Scientist: The target is a DUF3783 domain-containing protein from Lachnospiraceae, with this sequence: MEKKILYIHRKDVDKVNKVRGVAIIRKIRLLSAPEEEILSLPEDAELLKFIGFSPKEVGEFLTDLKKLGIRVDLKCMETEHNRDWSLLQLYKELEEEHQYMTARRQEQQNEENPS

The starting minibinder is: MNKELVAIVLDFLDEMRHPFFSESDLLSFLGSMPELTEEDKQIIIDYYEKRNKKWKKYKKKKKKQ

Backbone model:
């Protein structure tokens, strides 16, 4: 299957251009979403979905992004489970897990630092 | 055992964080990697289950709403 990404950032056009540039160089197909779905997201929304990537290929792509100073918090693979989700549903699930995991990490750091 | 490939997969799971929302998604993902032995796959499954245990409980509660 051909490698594809869906990359959304509602505010940062320069970041969008850089992410898309890496994908173009690597011959990765760029997907788009309907404008009305993008507008349903928060104004600062950002997400990245990989389709048809192996774990190694994801790592290589993310390494290229890091070389450009780019980090994306909300990332996922397309699966049978999420394939038919709307963009808003995908974003909400990614954000909820990210917030849950971030809160859990903060609690762990506080426990390691009491003395 | 393919220690290098196992390490690559574990790093991938840590980086992506966002789960396969069912065990079947994880199993299908691992099945696409014939280089992994069944022992290697079990190590990855155990790691993922341990890491996401509380998250899965949280999601089950929210699903009832």
């Amino acid at each position: 299957m051909e490698k594809k990404i869906l990359y959304i950032h509602r505010k940062d056009v320069d970041k969008v251009n850089k992410v898309r540039g890496v994908a173009i160089i690597r011959k990765i197909r760029l997907l788009s979403a309907p404008e009305e779905e993008i507008l349903s997201l928060p104004e600062d929304a950002e997400l990245l979905k990989f389709i048809g990537f192996s774990p190694k290929e994801v790592g290589e792509f993310l390494t290229d992004l890091k070389k450009l100073g780019i980090r994306v918090d909300l990332k996922c693979m397309e699966t049978e489970h999420n394939r038919d989700w709307s963009l808003l549903q995908l974003y909400k699930e990614l954000e909820e897990e990210h917030q849950y995991m971030t809160a859990r990490r903060q609690e762990q750091q506080n426990e390691e630092n009491p003395s | 055992m393919n220690k290098e490939l196992v390490a690559i997969v574990l790093d991938f799971l840590d980086e992506m964080r966002h789960p396969f929302f069912s065990e079947s998604d994880l199993l299908s993902f691992l099945g696409s990697m014939p280089e992994l032995t069944e022992e290697d796959k079990q190590i990855i499954i155990d790691y993922y289950e341990k890491r996401n245990k509380k998250w899965k409980k949280y999601k089950k509660k929210k699903k009832k709403q």

Colleague: Every structure and binding verdict here is predicted from a modelled interface, not measured.

Scientist: Binder Phe12, in the first helix, rests against target Pro55, Val58 and Met77. How does Phe12→Trp affect affinity?

Colleague: Predicted affinity decreases, so the starting design remains our reference, the best so far. The candidate has no reliable bound arrangement to inspect, but the larger indole may be too bulky for this hydrophobic patch.

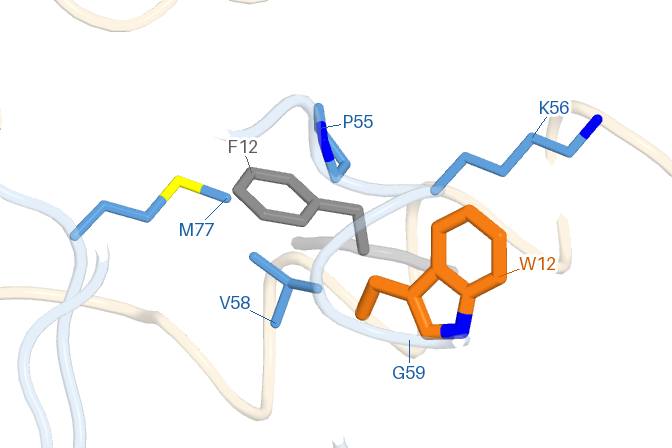
Binder Phe12→Trp, with the old side chain gray, the new one orange, and target Pro55, Lys56, Val58, Gly59 and Met77 blue. Throughout, dashed lines are the polar contacts of just the one model drawn; the discussion ignores those that don't recur across predictions.

Scientist: What happens to affinity with Phe12→Met, at that same patch?

Colleague: It rises in the prediction, and this candidate becomes the reference. Met12 keeps target Pro55 and Val58 but leaves Met77, while binder Met16, Phe21 and Asp25 gain contact with target Val58, Leu90 and Thr79, respectively. A flexible hydrophobic chain probably lets its neighbours settle better than a rigid ring does.

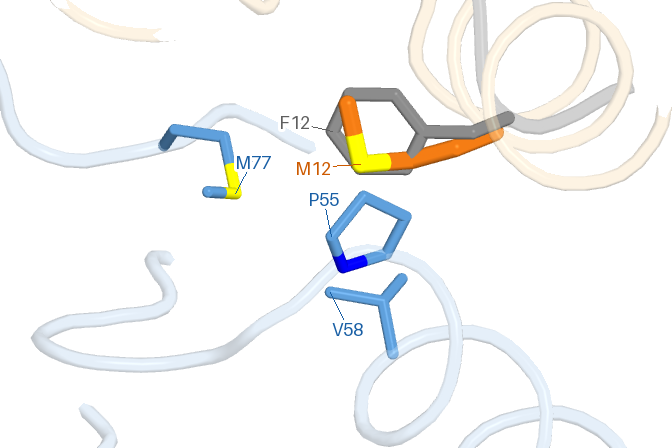
Binder Phe12→Met beside target Pro55, Val58 and Met77.

Scientist: Binder Val9, in the first helix, touches target Pro55, and binder Asp25, in the second, hydrogen-bonds to target Thr79 and His81. What is your verdict on Val9→Met with Asp25→Gly?

Colleague: Unfavourable; predicted binding goes down, and the reference stays. The candidate's placement is uncertain. Glycine cannot make aspartate's side-chain hydrogen bonds and may loosen the helix, though either substitution could be responsible.

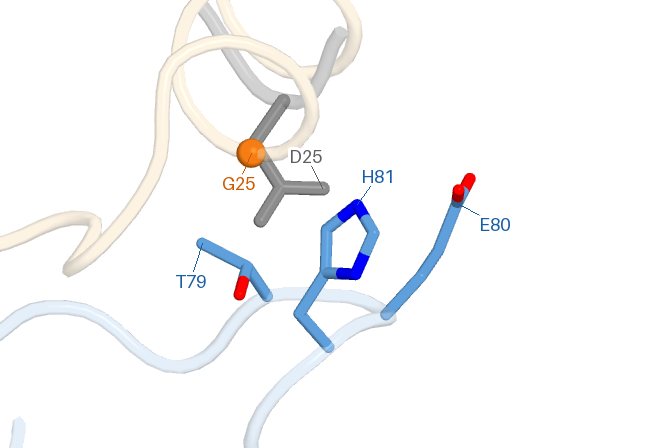
Binder Asp25→Gly beside target Thr79, Glu80 and His81.

Scientist: In the binder's first helix, Glu15 meets target Leu62, Lys66 and Lys75. Its loop residue His18 hydrogen-bonds to target Glu97, and its third-helix Lys54 grazes target Tyr100 and Arg104. Do Glu15→Leu, His18→Arg and Lys54→Met together raise, lower or preserve binding?

Colleague: They lower predicted binding and are dropped. No dependable complex emerges. Losing the salt bridge to target Lys66 might contribute, but the three effects cannot be separated.

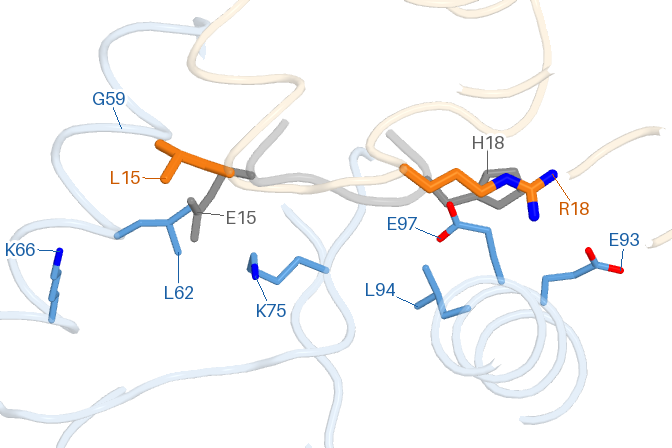
Binder His18→Arg and Glu15→Leu with target Leu62, Lys66, Lys75 and Glu97.

Scientist: Phe20, in the binder's loop, lies against target Thr79. Does Phe20→Thr give better affinity than the reference has?

Colleague: No, poorer affinity is predicted, and the reference stands. The model cannot place this candidate with confidence. Perhaps the loop, with its present sequence, needs the large ring to seat itself.

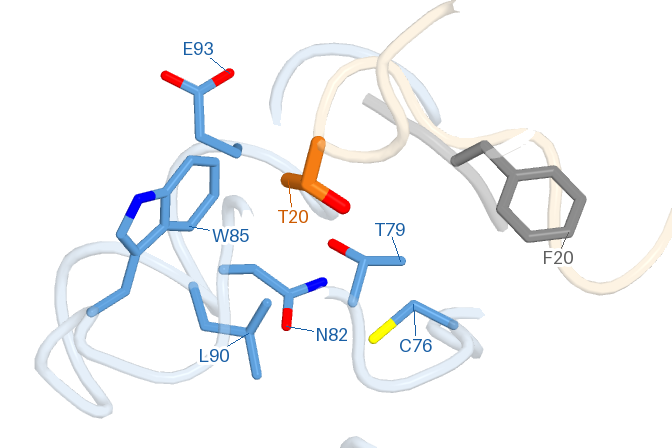
Binder Phe20→Thr, laid onto the earlier design's pose, with target Cys76, Thr79, Asn82, Trp85, Leu90 and Glu93.

Scientist: Binder Met16, also in the loop, nestles among target Phe50, Val58, Lys75, Cys76 and Met77. Evaluate the effect of Met16→Phe.

Colleague: Modelled affinity decreases, so methionine stays. The ring keeps those partners and adds target Leu62, but binder Phe20 leaves target Thr79 and binder Ser22 loses its hydrogen bond to target His81. Fitting a rigid ring here seems to displace the loop farther along.

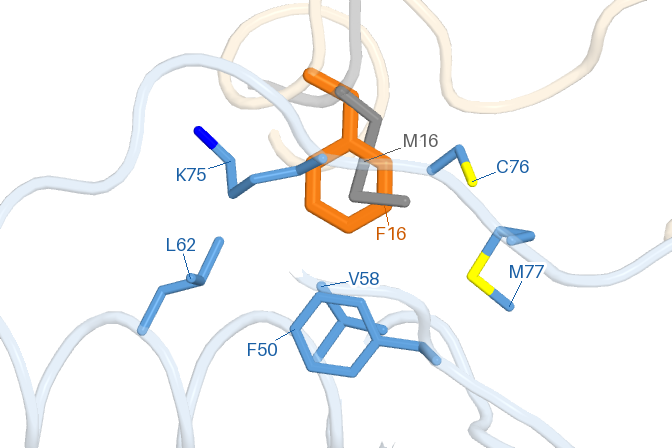
Binder Met16→Phe among target Phe50, Val58, Leu62, Lys75, Cys76 and Met77.

Scientist: Next to that pocket, binder Arg17 hydrogen-bonds to target His98 and sits near the like-charged target Arg105. Binder Pro19 only brushes target Cys76, Met77 and Thr79. What happens with Met16→Ile, Arg17→Asn and Pro19→Leu?

Colleague: Predicted affinity falls, and none is kept. Branched isoleucine may suit the pocket poorly, but with three changes and no trustworthy structure, that is a guess.

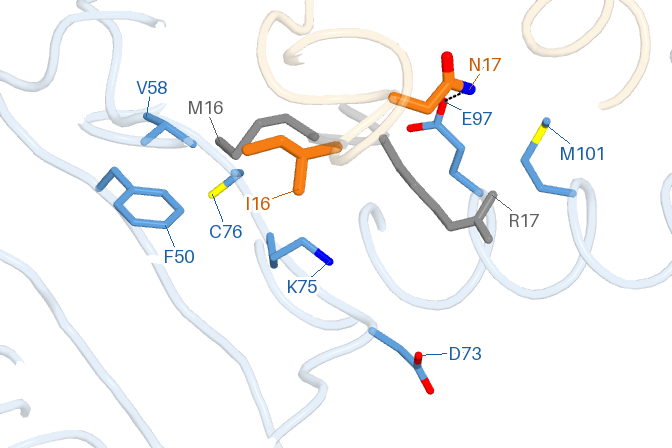
Binder Met16→Ile and Arg17→Asn with target Phe50, Val58, Lys75, Cys76 and Glu97.

Scientist: The binder's loop residue Ser22 touches target His81 and hydrogen-bonds to it. How would you judge Ser22→Ala?

Colleague: Neutral; computed binding is flat, and serine stays. Alanine still touches target His81, and binder Trp55 picks up target Met101. The hydroxyl's bond appears dispensable.

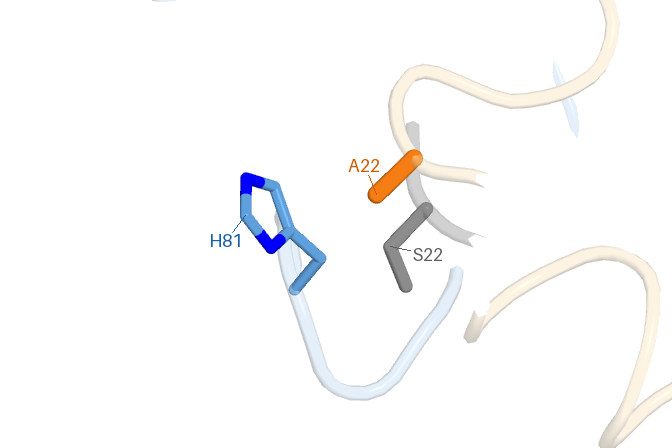
Binder Ser22→Ala beside target His81.

Scientist: Binder Arg17 still lies by target His98 and Arg105, binder Pro19 makes only glancing contact, and binder Phe20 leans on target Thr79. Do Arg17→Ser, Pro19→Ser and Phe20→Thr raise, lower or preserve binding?

Colleague: They raise predicted binding, giving a new reference. Binder Ser17 pairs backbone to backbone with target Lys75, touches target Cys76 and hydrogen-bonds to target Glu97. Binder Ser19 bonds to target Glu93 and Glu97. Binder Thr20 makes a backbone hydrogen bond with target Asn82 and tucks against target Trp85, Leu90, Glu93 and Leu94.

Phe20→Thr alone is unfavourable, so its effect depends on its neighbours. Replacing the stiff proline and long arginine plausibly lets the loop take a path where threonine fits.

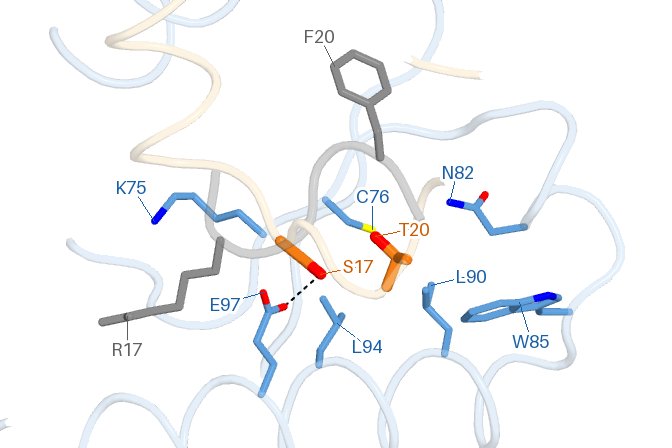
Binder Phe20→Thr and Arg17→Ser, with the old binder laid onto the new pose, near target Lys75, Cys76, Asn82, Trp85 and Glu97.

Scientist: Binder Glu15 now touches target Leu62 and forms a salt bridge with target Lys75. Does Glu15→Arg improve on the reference?

Colleague: No, predicted affinity is about equal, and glutamate stays. Arginine keeps target Leu62 but loses Lys75, while binder Met16 regains target Val58. Tolerating a charge reversal suggests that the salt bridge adds little.

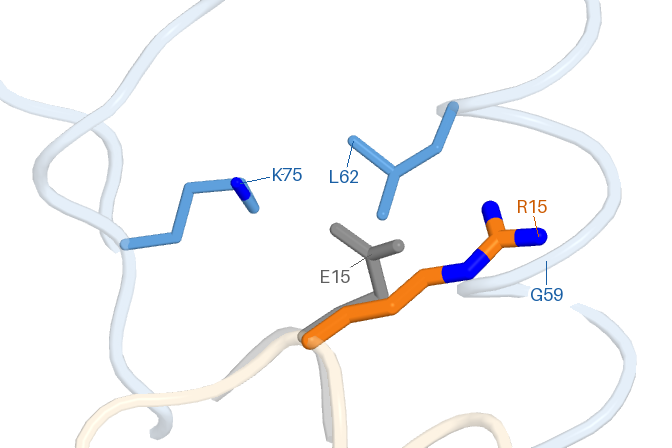
Binder Glu15→Arg beside target Gly59, Leu62 and Lys75.

Scientist: Binder Ser19 hydrogen-bonds to target Glu93 and Glu97, reaching the latter through its backbone too. What is the effect of Ser19→Pro?

Colleague: Predicted affinity decreases sharply, so serine stays. Proline only rests against target Glu97, having neither a hydroxyl nor a backbone NH to donate. Binder Thr20 also loses target Glu93, and binder Lys62 its salt bridge to target Glu96. This reversion singles out Ser19 as important to the remodelled loop, probably through its hydrogen bonds.

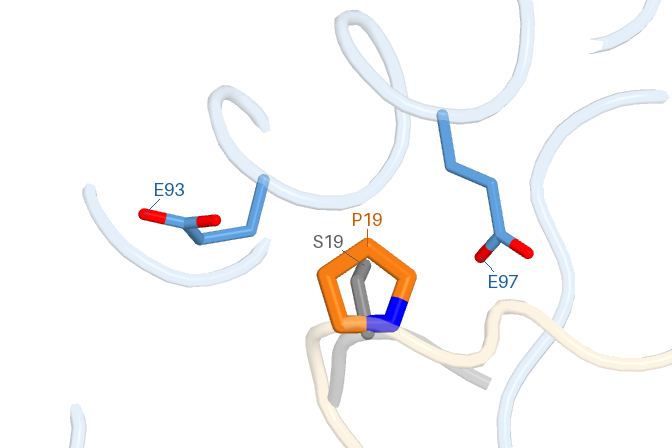
Binder Ser19→Pro beside target Glu93 and Glu97.

Scientist: Trp55, in the binder's third helix, lies across target Glu96, Glu97 and Tyr100. What happens when Trp55→Tyr is introduced?

Colleague: Modelled affinity rises, and this becomes the reference. Tyrosine keeps contact with target Glu97 and Tyr100 and hydrogen-bonds to target Glu93 and the Glu97 backbone. Binder Arg51 gains a salt bridge to target Glu97. A ring tipped with a hydroxyl seems well matched to this acidic helix.

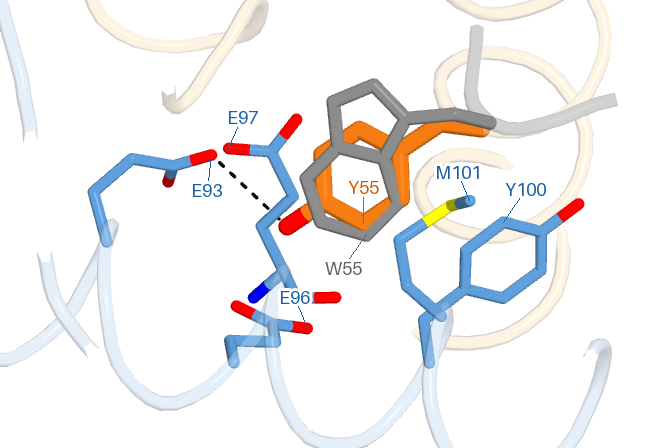
Binder Trp55→Tyr with target Glu93, Glu96, Glu97, Tyr100 and Met101.

Scientist: Given those contacts with target Glu93, Glu97 and Tyr100, what verdict does Tyr55→Asn get?

Colleague: Strongly unfavourable; predicted binding goes far down, and tyrosine stays. Asparagine touches only target Tyr100, and binder Arg51 and Lys62 lose their salt bridges to target Glu97 and Glu96. Polarity apparently cannot replace the ring's reach and surface.

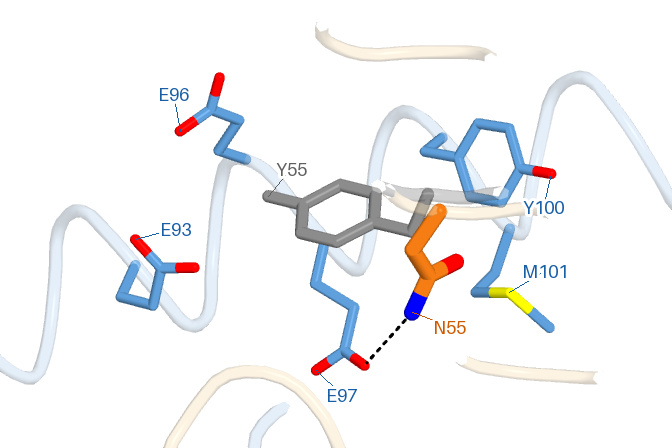
Binder Tyr55→Asn with target Glu93, Glu96, Glu97, Tyr100 and Met101.

Scientist: On the same binder helix, Lys54 sits near the positive charge of target Arg104, and Tyr58 touches target Tyr100. Do Lys54→Gly and Tyr58→Trp raise, lower or preserve binding?

Colleague: They raise it in the prediction, and both enter the reference. Trp58 spreads over target Glu96, Gln99 and Tyr100, while Gly54 hardly reaches that tyrosine. Binder Tyr55 loses its bond to the target's Glu97 backbone. Broader packing, relief of charge repulsion, or both could explain the gain.

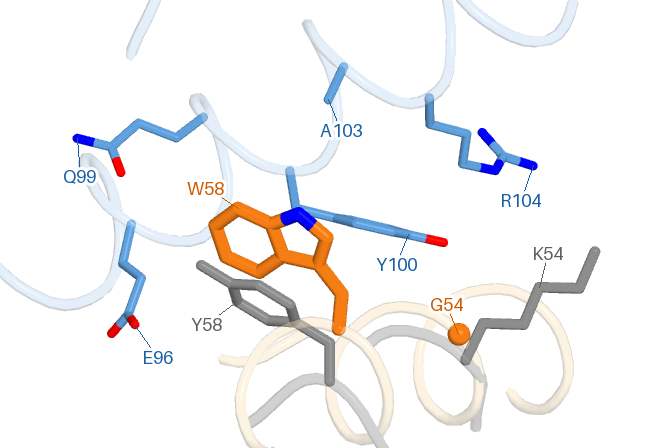
Binder Tyr58→Trp and Lys54→Gly with target Glu96, Gln99, Tyr100, Ala103 and Arg104.

Scientist: Phe21, in the binder's loop, covers target Met77 and Thr79. Does Phe21→Trp give better affinity than the reference?

Colleague: No, computed affinity is about equal, so phenylalanine stays. Tryptophan keeps both contacts and hydrogen-bonds to the target's Met77 backbone, but binder Thr20 loses target Leu90. The gain and loss may cancel.

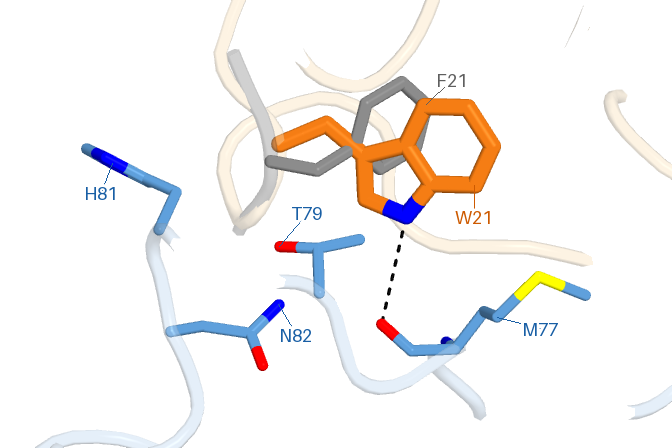
Binder Phe21→Trp beside target Met77, Thr79, His81 and Asn82.

Scientist: In that loop, binder His18 makes a backbone hydrogen bond to target Glu97. Evaluate His18→Asn.

Colleague: Predicted affinity increases, making this the reference. Asparagine keeps the same bond. Binder Glu15 gains a backbone hydrogen bond with target Lys75, and binder Tyr55 recovers its bond to the target's Glu97 backbone, although binder Thr20 loses target Leu94 and binder Lys59 its salt bridge to target Glu93. These mixed changes do not clearly explain the improvement.

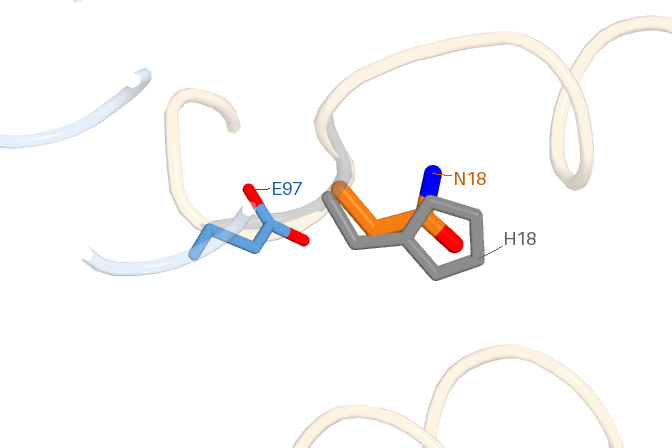
Binder His18→Asn beside target Glu97.

Scientist: Asp25, in the binder's second helix, touches target Thr79 and hydrogen-bonds to it. What happens with Asp25→His?

Colleague: Predicted affinity falls steeply, and aspartate stays. Histidine touches target Thr79 without the hydrogen bond. The loop's contacts shift too: binder Ser17 leaves target Cys76, and binder Ser19 loses its bond to target Glu93. The short carboxylate may hold the adjoining loop in position, which would also fit the candidate carrying glycine here.

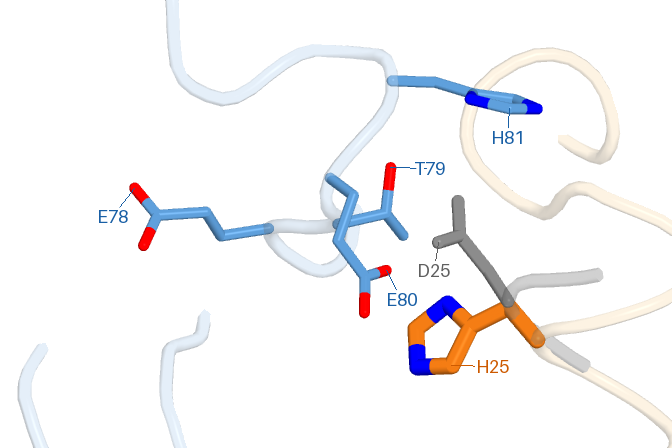
Binder Asp25→His beside target Glu78, Thr79, Glu80 and His81.

Scientist: Binder Phe21 still rests on target Met77 and Thr79. Does Phe21→Met raise, lower or preserve binding?

Colleague: It preserves predicted binding, and the reference is unchanged. Methionine keeps both partners, and binder Met12 and Phe29 gain target Met77, while binder Asp25 nears the like-charged target Glu80. This position seems to need no aromatic ring.

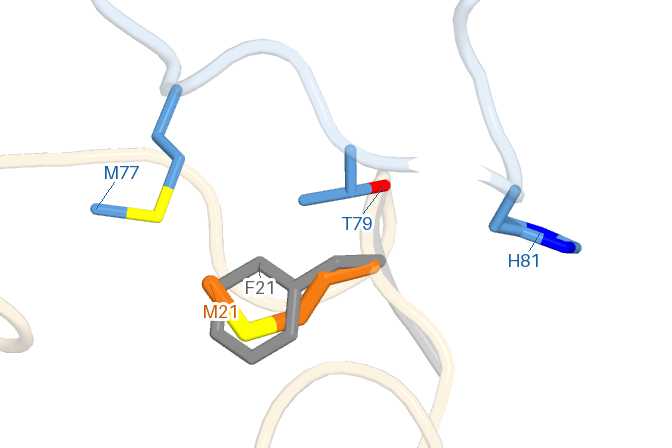
Binder Phe21→Met beside target Met77, Thr79 and His81.

Scientist: Which design is best overall?

Colleague: The one carrying Phe12→Met, Arg17→Ser, His18→Asn, Pro19→Ser, Phe20→Thr, Lys54→Gly, Trp55→Tyr and Tyr58→Trp. Its interface is modelled with confidence, and its predicted binding is far better than the starting design's. Its sequence is: MNKELVAIVLDMLDEMSNSTFSESDLLSFLGSMPELTEEDKQIIIDYYEKRNKGYKKWKKKKKKQ

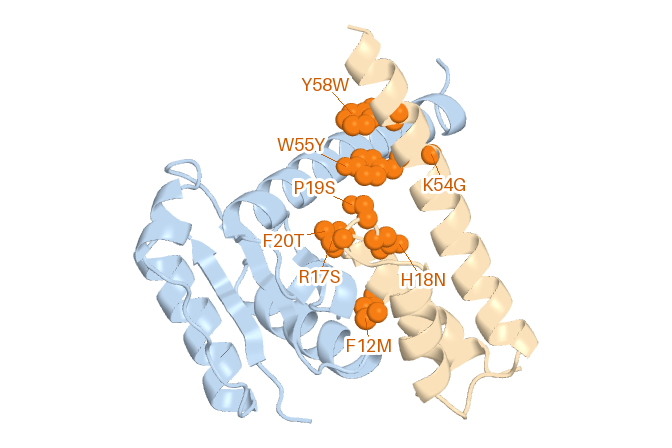
The whole final complex, with the target pale blue, the binder pale orange and the side chains that differ from the start as orange spheres.

Scientist: What does this target want from a binder?

Colleague: The predictions favor flexible methionines at binder positions 12 and 16, against the target's hydrophobic surface around Phe50, Pro55, Val58 and Met77. They favor small polar residues from 17 to 20, especially Ser19 donating hydrogen bonds to target Glu93 and Glu97, with Thr20 favored only alongside the serines. Binder Asp25 supplies a hydrogen bond to target Thr79. Along the target's acidic helix, they favor tyrosine at binder position 55, plus Trp58 and Gly54 as a pair.

Binder positions 15, 21 and 22 look more forgiving. The predictions argue against tryptophan at 12 and phenylalanine at 16, and most strongly against proline at 19, histidine at 25 and asparagine at 55, each of which gives up hydrogen bonds and disturbs contacts beyond its own position.